Client: The target is a DUF1801 domain-containing protein: MTDPRVEEYLAGLADLDARVLPRVQEVRSIVAELAPEAVESFSYGLVGWKLRRKPLLYVGGFARHVGLYATPSGHEAFAAELSQYKQGKGSVQLPLDRDLPTDLVRRIVAFRVEQVAGG

The starting minibinder is: SLKEKIKKASKRLKEVAKQILEDPGAEYLVYAVKDYLEDNKPEVSEKNAKKIQKIIENIEKDSKKYLEELLKVIEEILN

Predicted structure:
């Protein structure tokens, strides 16, 4: 059963830059493709997923970027490729004034799926 | 209205801060709290904007302290 708060959150993204919602939806599509067993929910003010009851990653929309939160170890694995973006430990800001790095996002999600499923 | 948007954002931030405080594994999500605060900073009083800026600058170094401080600021905003 889909968490109805996810749909409410997505509707609210229409109040932000028009590029936000499609990019968040693109990340959701990637997760659905690579982790079809993952459970999507609204947590921590973000769209998040759990695979085998373990957190997989989160995504959120903001005024000038999409935020991706794939845990410290998930982001460390891609540190060189993420160095061009503003980031924290386990977070990265994907700015709206550049294309969403879809291939990088896919690889991060795939890496997290392997971490969660392999553990 | 502007006032209603501020209250909605403040309630969401309150819920997020509590969720992180209750789950040590979610500490890294304070970076989402920083993003929410930066998006909403111009929409609060000058006094609260100053407190929020201090939280933004320090929350990653001491997440528990500054999440608790955030909850106090939110209570001032909501009341």
């Amino acid at each position: 059963m889909t968490d109805p708060r996810v749909e409410e959150y997505l509707a609210g993204l229409a109040d932000l830059d028009a590029r936000v919602l499609p990019r968040v939806q693109e990340v959701r599509s990637i997760v659905a493709e690579l982790a079809p067993e993952a459970v999507e929910s609204f947590s921590y003010g973000l769209v998040g997923w759990k695979l085998r009851r373990k957190p997989l990653l989160y995504v959120g929309g903001f005024a000038r970027h999409v935020g991706l939160y794939a845990t410290p170890s998930g982001h460390e694995a891609f540190a060189a490729e993420l160095s061009q973006y503003k980031q924290g430990k386990g977070s990265v800001q994907l700015p709206l004034d550049r294309d969403l790095p879809t291939d990088l996002v896919r690889r991060i999600v795939a890496f997290r799926v392997e971490q969660v499923a392999g553990g | 209205s502007l006032k209603e948007k501020i209250k909605k954002a403040s309630k969401r931030l309150k819920e997020v801060a509590k969720q992180i405080l209750e789950d040590p594994g979610a500490e890294y999500l304070v970076y989402a709290v920083k993003d929410y605060l930066e998006d909403n900073k111009p929409e609060v009083s000058e006094k609260n904007a100053k407190k929020i800026q201090k939280i933004i600058e320090n929350i990653e170094k001491d997440s528990k302290k500054y999440l608790e401080e955030l909850l106090k600021v939110i209570e001032e905003i909501l009341n």

Consultant: Every structure and effect discussed here is a computed prediction, unconfirmed by experiment.

Client: What does R12N+Y28V do to the binder?

Consultant: Predicted binding is far weaker, with no reliable pose. Arg12 only grazes the target, whereas Tyr28 lies against target Tyr69, Thr71, Pro72 and Gly90. Losing that broad ring is the likelier cause.

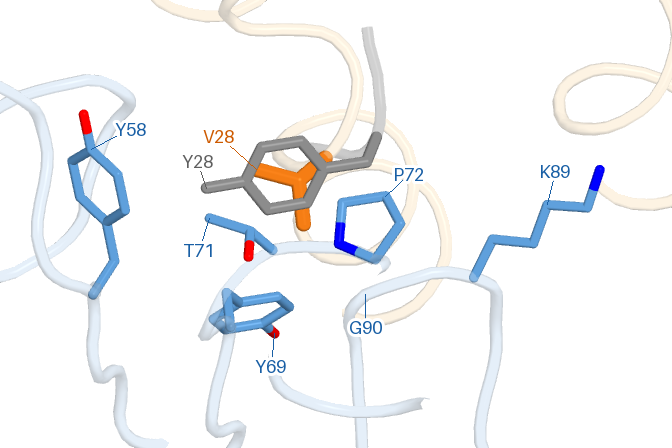
Y28V overlaid on the earlier pose near target Tyr69 and Pro72, with the old side chain gray, the new orange and target residues blue. Dashes in these pictures mark polar contacts in a single prediction; the description keeps to bonds found in a majority of the models.

Client: And Q19L+A26M+L29D?

Consultant: This candidate ranks far lower and has no dependable placement. All three original residues touch target Tyr44, and Leu29 also meets Tyr58 and Tyr69. A charged aspartate probably suits those aromatic surroundings poorly.

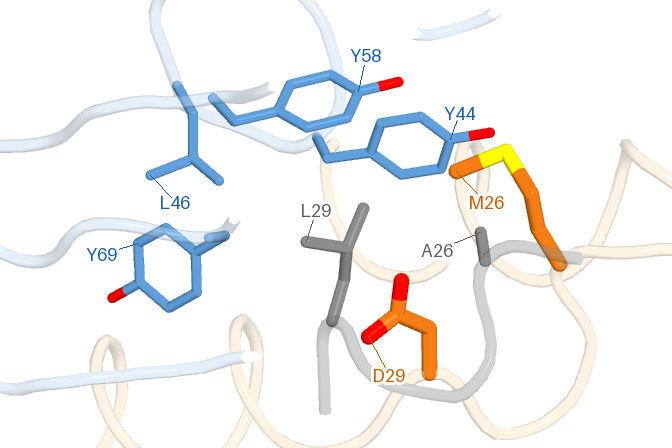
L29D and A26M overlaid on the earlier pose near target Tyr44, Tyr58 and Tyr69.

Client: What about Q19L+Y31N?

Consultant: The predicted effect is neutral, so the reference stays. Leu19 still touches target Tyr44 but loses glutamine's hydrogen bond to its backbone. Asn31 trades tyrosine's packing on target Gly88 and Lys89 for a hydrogen bond to the Lys89 backbone, which may compensate.

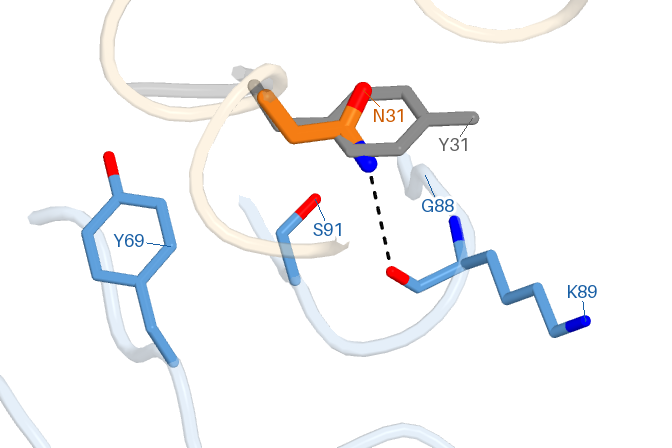
Y31N beside target Gly88, Lys89 and Ser91.

Client: How does D23W+Y28K+D39Q fare?

Consultant: Predicted affinity decreases sharply, and the pose is uncertain. The replacements remove the Tyr28 ring and both aspartates, which hydrogen-bond to target Tyr44 and the Ala63 backbone. Their separate costs are unclear.

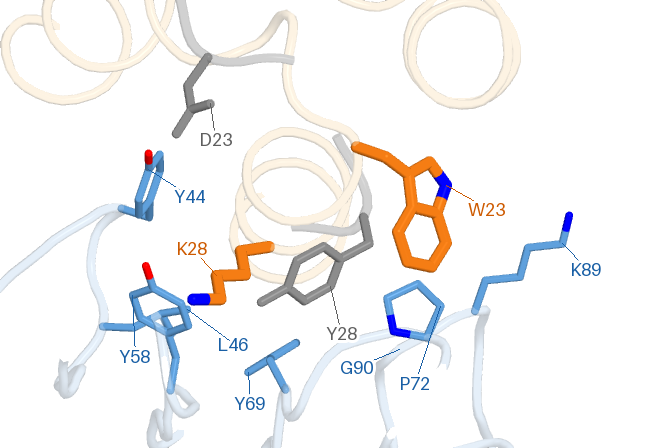
Y28K and D23W overlaid on the earlier pose near target Tyr44, Tyr69 and Pro72.

Client: Next is R12M+D23K+L29R.

Consultant: It is predicted to be very harmful. Lys23 loses the hydrogen bond to target Tyr44 and sits near the like charge of target Lys50. Arg29 hydrogen-bonds to target Tyr58 but leaves Tyr69, as does binder Tyr28. Positive charge seems ill suited here.

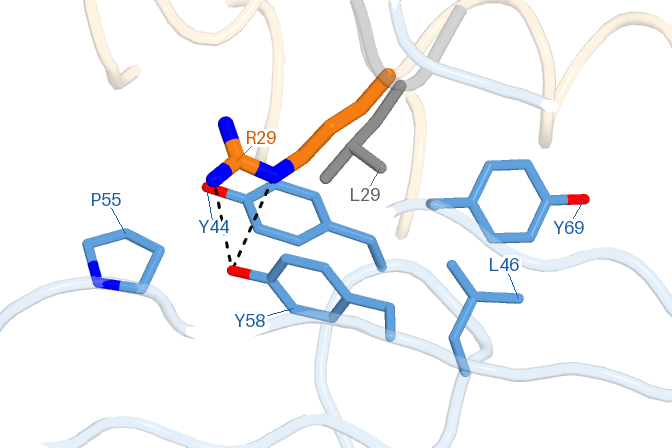
L29R among target Tyr44, Tyr58 and Tyr69.

Client: What happens with V16I+A32L?

Consultant: The candidate ranks lower. Both larger side chains touch more of the target, with Leu32 adding Tyr44 and Phe62 to alanine's Leu46 and Tyr69. However, binder Tyr28, Tyr31 and Tyr36 each lose packing, suggesting that the bulk displaces the second helix.

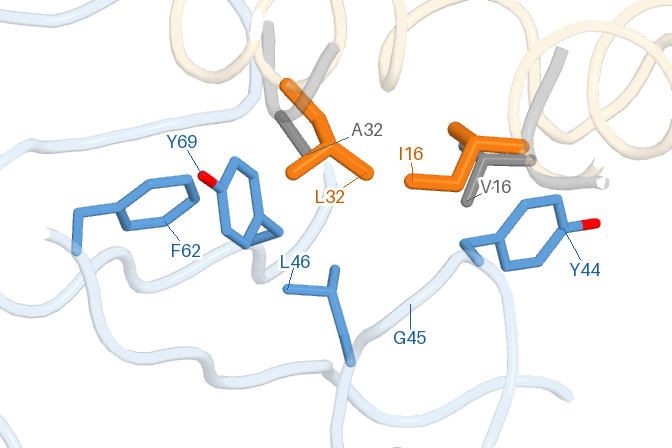
A32L and V16I near target Tyr44, Leu46 and Phe62.

Client: And Y28F+L29Y+A32F?

Consultant: The predicted effect is strongly negative, with no trustworthy pose. All three positions originally share target Tyr69, so two additional rings may overcrowd it. Phe28 cannot be judged separately.

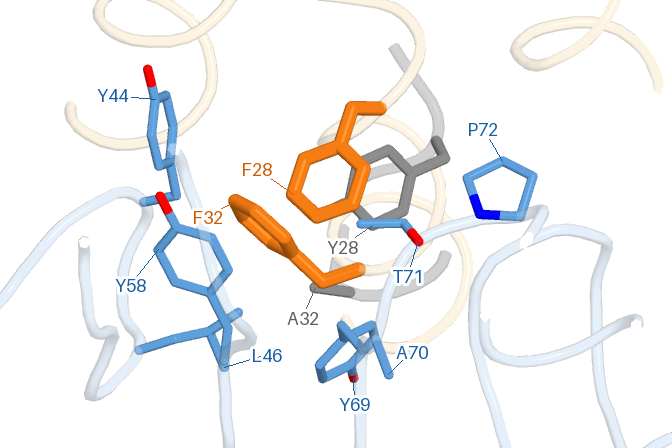
Y28F and A32F near target Leu46, Tyr58 and Tyr69.

Client: What about K11L+E43I?

Consultant: Predicted binding is stronger, and this becomes the reference. Charged residues in the first and second helices turn hydrophobic, but neither position touches the target steadily, before or after. The contacts do not explain the gain.

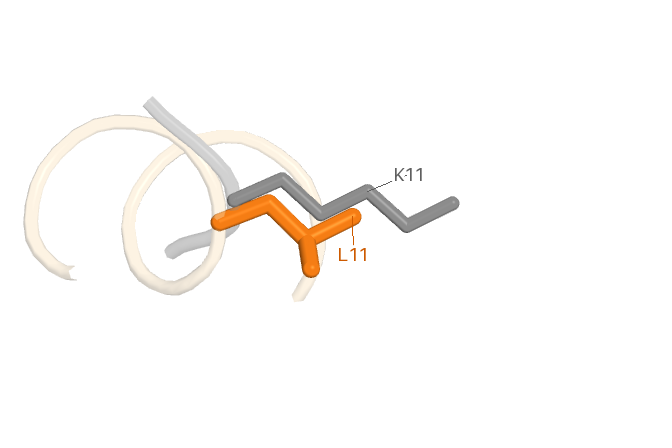
K11L, with no target residue close enough to draw.

Client: From there, Y28V+L29F+D39L?

Consultant: Predicted affinity decreases. Val28 keeps only target Gly90, Phe29 exchanges target Tyr69 for Leu46, and Leu39 cannot make aspartate's hydrogen bond to the target Ala63 backbone. Any of these could contribute.

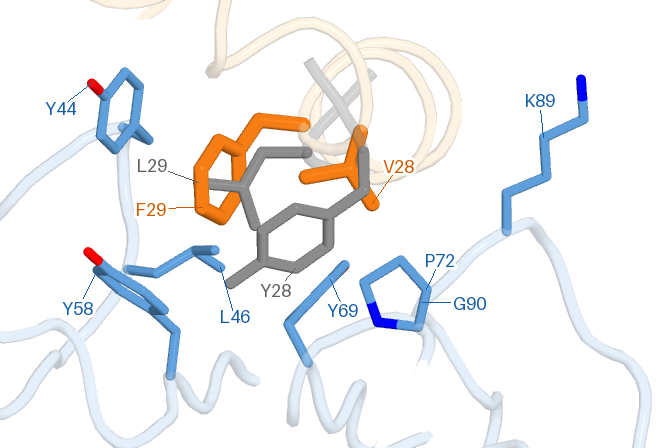
L29F and Y28V near target Leu46, Tyr69 and Gly90.

Client: How about I20F+Y28E+I55V?

Consultant: It ranks about level and is not kept. Phe20 only brushes target Tyr44, Glu28 retains target Thr71 and Gly90, and position 55 stays off the interface. New links from binder Lys8 to target Asp15 and binder Gln19 to target Ser43 may offset the lost packing.

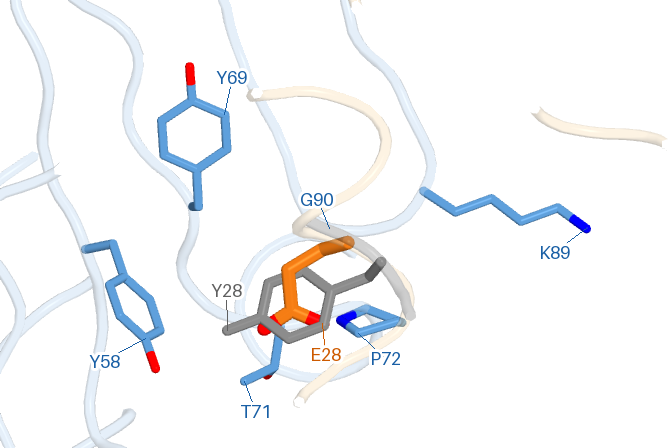
Y28E near target Thr71, Pro72 and Gly90.

Client: What does V16A+L29G do?

Consultant: Predicted binding is much weaker. Ala16 still touches target Tyr44, but Gly29 has no side chain to fill leucine's place among the target's tyrosines. Binder Tyr28 also loses target Tyr69 and Gly90, perhaps because glycine loosens the helix.

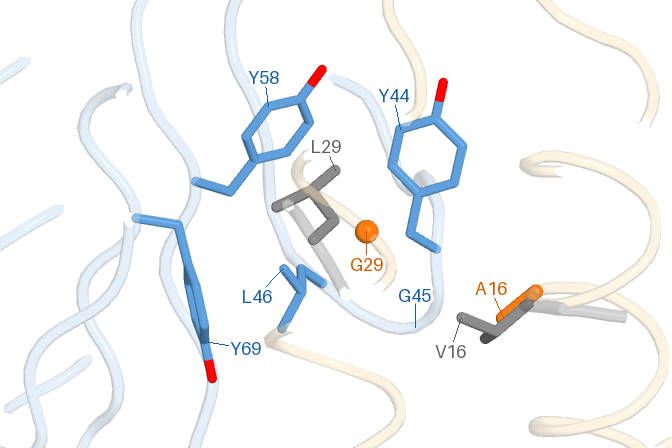
L29G and V16A near target Tyr44, Tyr58 and Tyr69.

Client: Next, Q19E+Y28D+V33L.

Consultant: The predicted effect is negative. Glu19 preserves glutamine's contacts, and position 33 makes no steady ones. The short Asp28 reaches only target Pro72, while binder Leu29 loses target Tyr69, so position 28 is the main suspect.

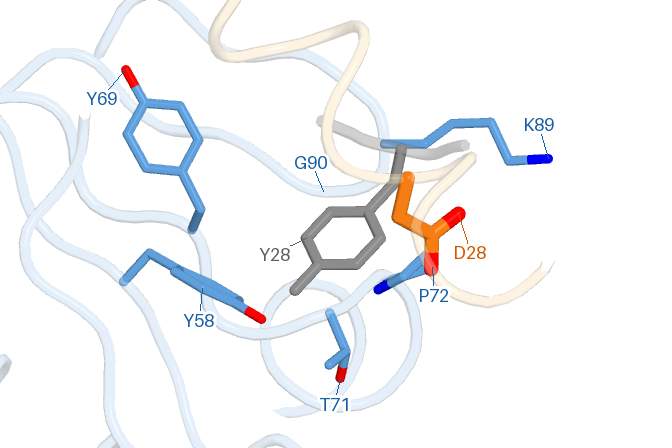
Y28D near target Tyr69 and Pro72.

Client: And E15D+Y28E+L29F?

Consultant: This ranks lower. Binder position 15 has little contact to lose. Glu28 merely skims target Thr71 and Pro72, and Phe29 again meets target Leu46 instead of Tyr69. Since Glu28 was tolerated earlier, its cost may depend on its neighbors.

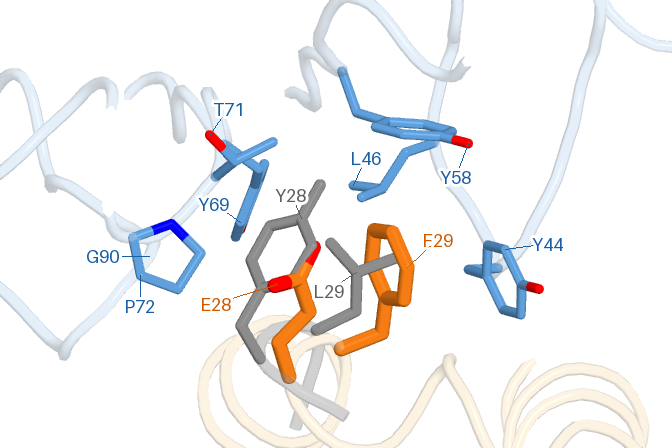
L29F and Y28E near target Leu46, Tyr69 and Thr71.

Client: What about D23F+Y28L?

Consultant: The pair is predicted to be very harmful. Phe23 cannot hydrogen-bond to target Tyr44 and hardly touches it, while Leu28 holds only target Pro72. Hydrophobic character alone seems insufficient to replace these interactions.

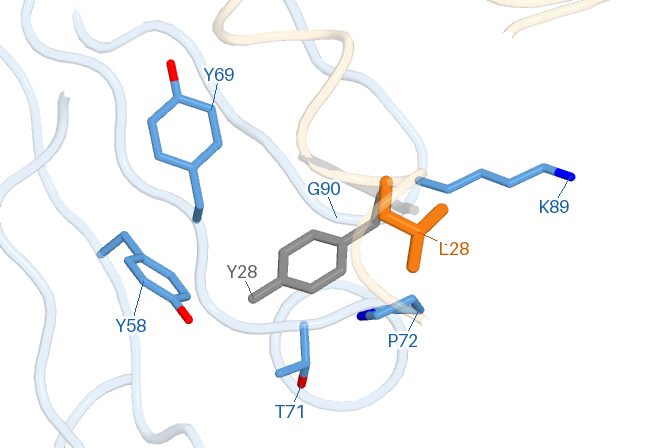
Y28L near target Tyr69 and Pro72.

Client: How does Y28W+N48F+I74V fare?

Consultant: Predicted affinity increases, making this the reference. Trp28 keeps all of tyrosine's partners and extends to target Tyr58. That wider ring may help, although the gain could also come from positions 48 and 74, which lack steady target contact.

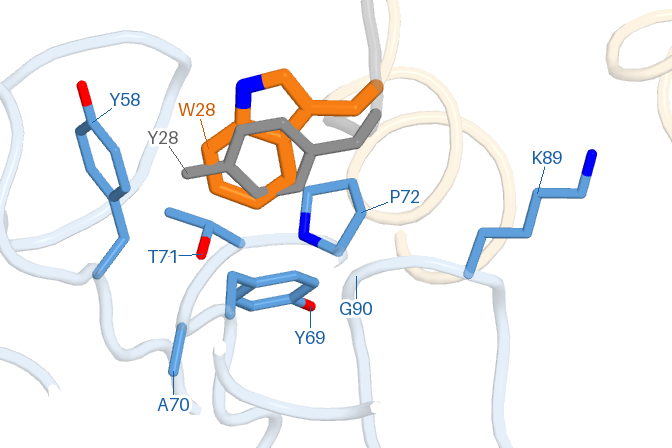
Y28W among target Tyr58, Tyr69, Thr71 and Pro72.

Client: Then K7R+D23N+Y66W?

Consultant: The set is predicted to be harmless, without a gain, so the reference stands. Asn23 keeps aspartate's hydrogen bond to target Tyr44, which apparently needs no negative charge. Positions 7 and 66 stay clear of the target.

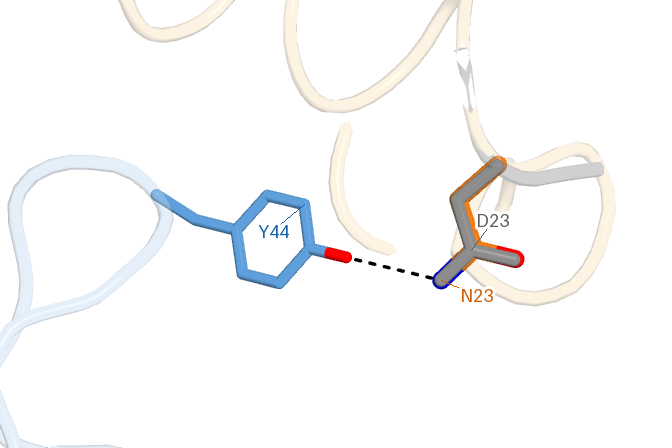
D23N beside target Tyr44.

Client: And D23N+W28Y+N40L?

Consultant: It ranks higher and becomes the reference. Asn23 keeps the hydrogen bond, Tyr28 gives up tryptophan's reach to target Tyr58, and Leu40 has no steady contact. The contacts leave the gain unexplained, but tryptophan is evidently dispensable.

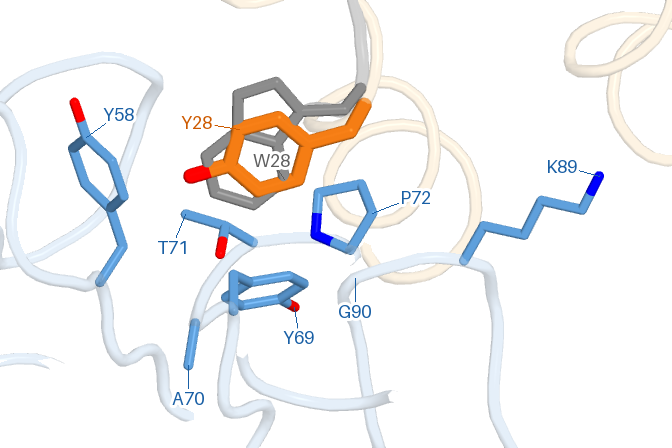
W28Y near target Tyr58, Tyr69 and Pro72.

Client: What happens with I20F+L29Y+D39E?

Consultant: Predicted binding is far weaker. Phe20 and Glu39 keep their predecessors' contacts. Tyr29 loses target Tyr69, and binder Tyr28 loses target Tyr69, Thr71 and Gly90, suggesting that a ring at 29 pushes its neighbor away.

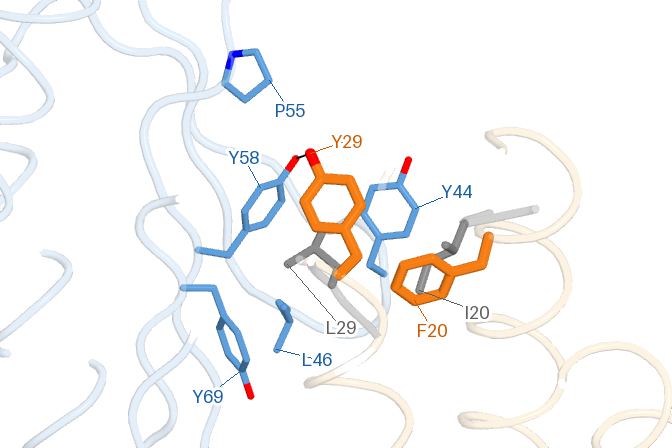
L29Y and I20F near target Tyr44, Tyr58 and Tyr69.

Client: What about A32L+E38R?

Consultant: The predicted effect is strongly negative. In the reference, Glu38 forms a salt bridge with target Lys86 and a hydrogen bond with target Gln93, and arginine loses both. Leu32 again adds packing while binder Tyr28 leaves target Tyr69, so charge reversal and crowding may both matter.

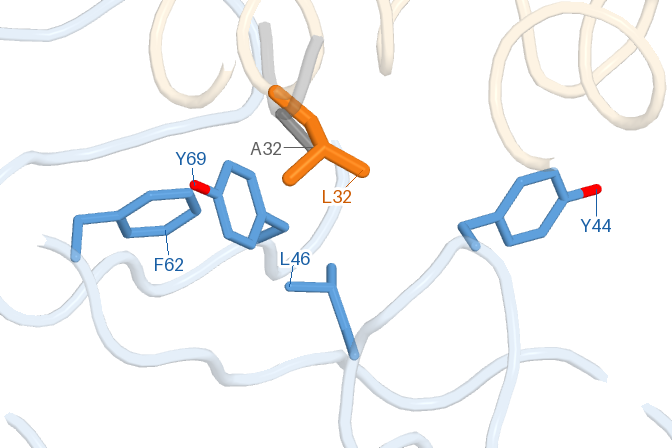
A32L among target Tyr44, Leu46, Phe62 and Tyr69.

Client: Which design is best overall?

Consultant: The one carrying K11L+D23N+N40L+E43I+N48F+I74V, which ranks far higher than the start and has a confidently predicted interface: SLKEKIKKASLRLKEVAKQILENPGAEYLVYAVKDYLEDLKPIVSEKFAKKIQKIIENIEKDSKKYLEELLKVVEEILN

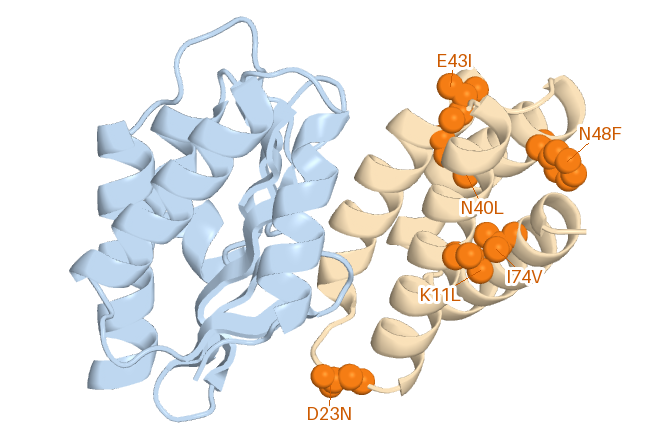
The final complex, with the target pale blue, the binder pale orange and side chains that differ from the start as orange spheres.

Client: What does this target want from a binder?

Consultant: The predictions favor preserving the second helix's fit around target Tyr69: tyrosine or tryptophan at binder position 28, leucine at 29 and a small alanine at 32. Target Tyr44 is enclosed by binder Val16, Gln19, Ile20 and Ala26, with aspartate or asparagine at 23 supplying a hydrogen bond. Further along, binder Tyr31 and Tyr36 add packing, Asp35 and Asp39 add hydrogen bonds, and Glu38 pairs with target Lys86.

The predictions disfavor charge, glycine or rings at 29, extra bulk at 32, most nonaromatic residues at 28, bulky or positive residues at 23, and arginine at 38. Because replacements always came in groups, these preferences are inferences. Most retained replacements have no steady target contact, so the surrounding scaffold may matter too.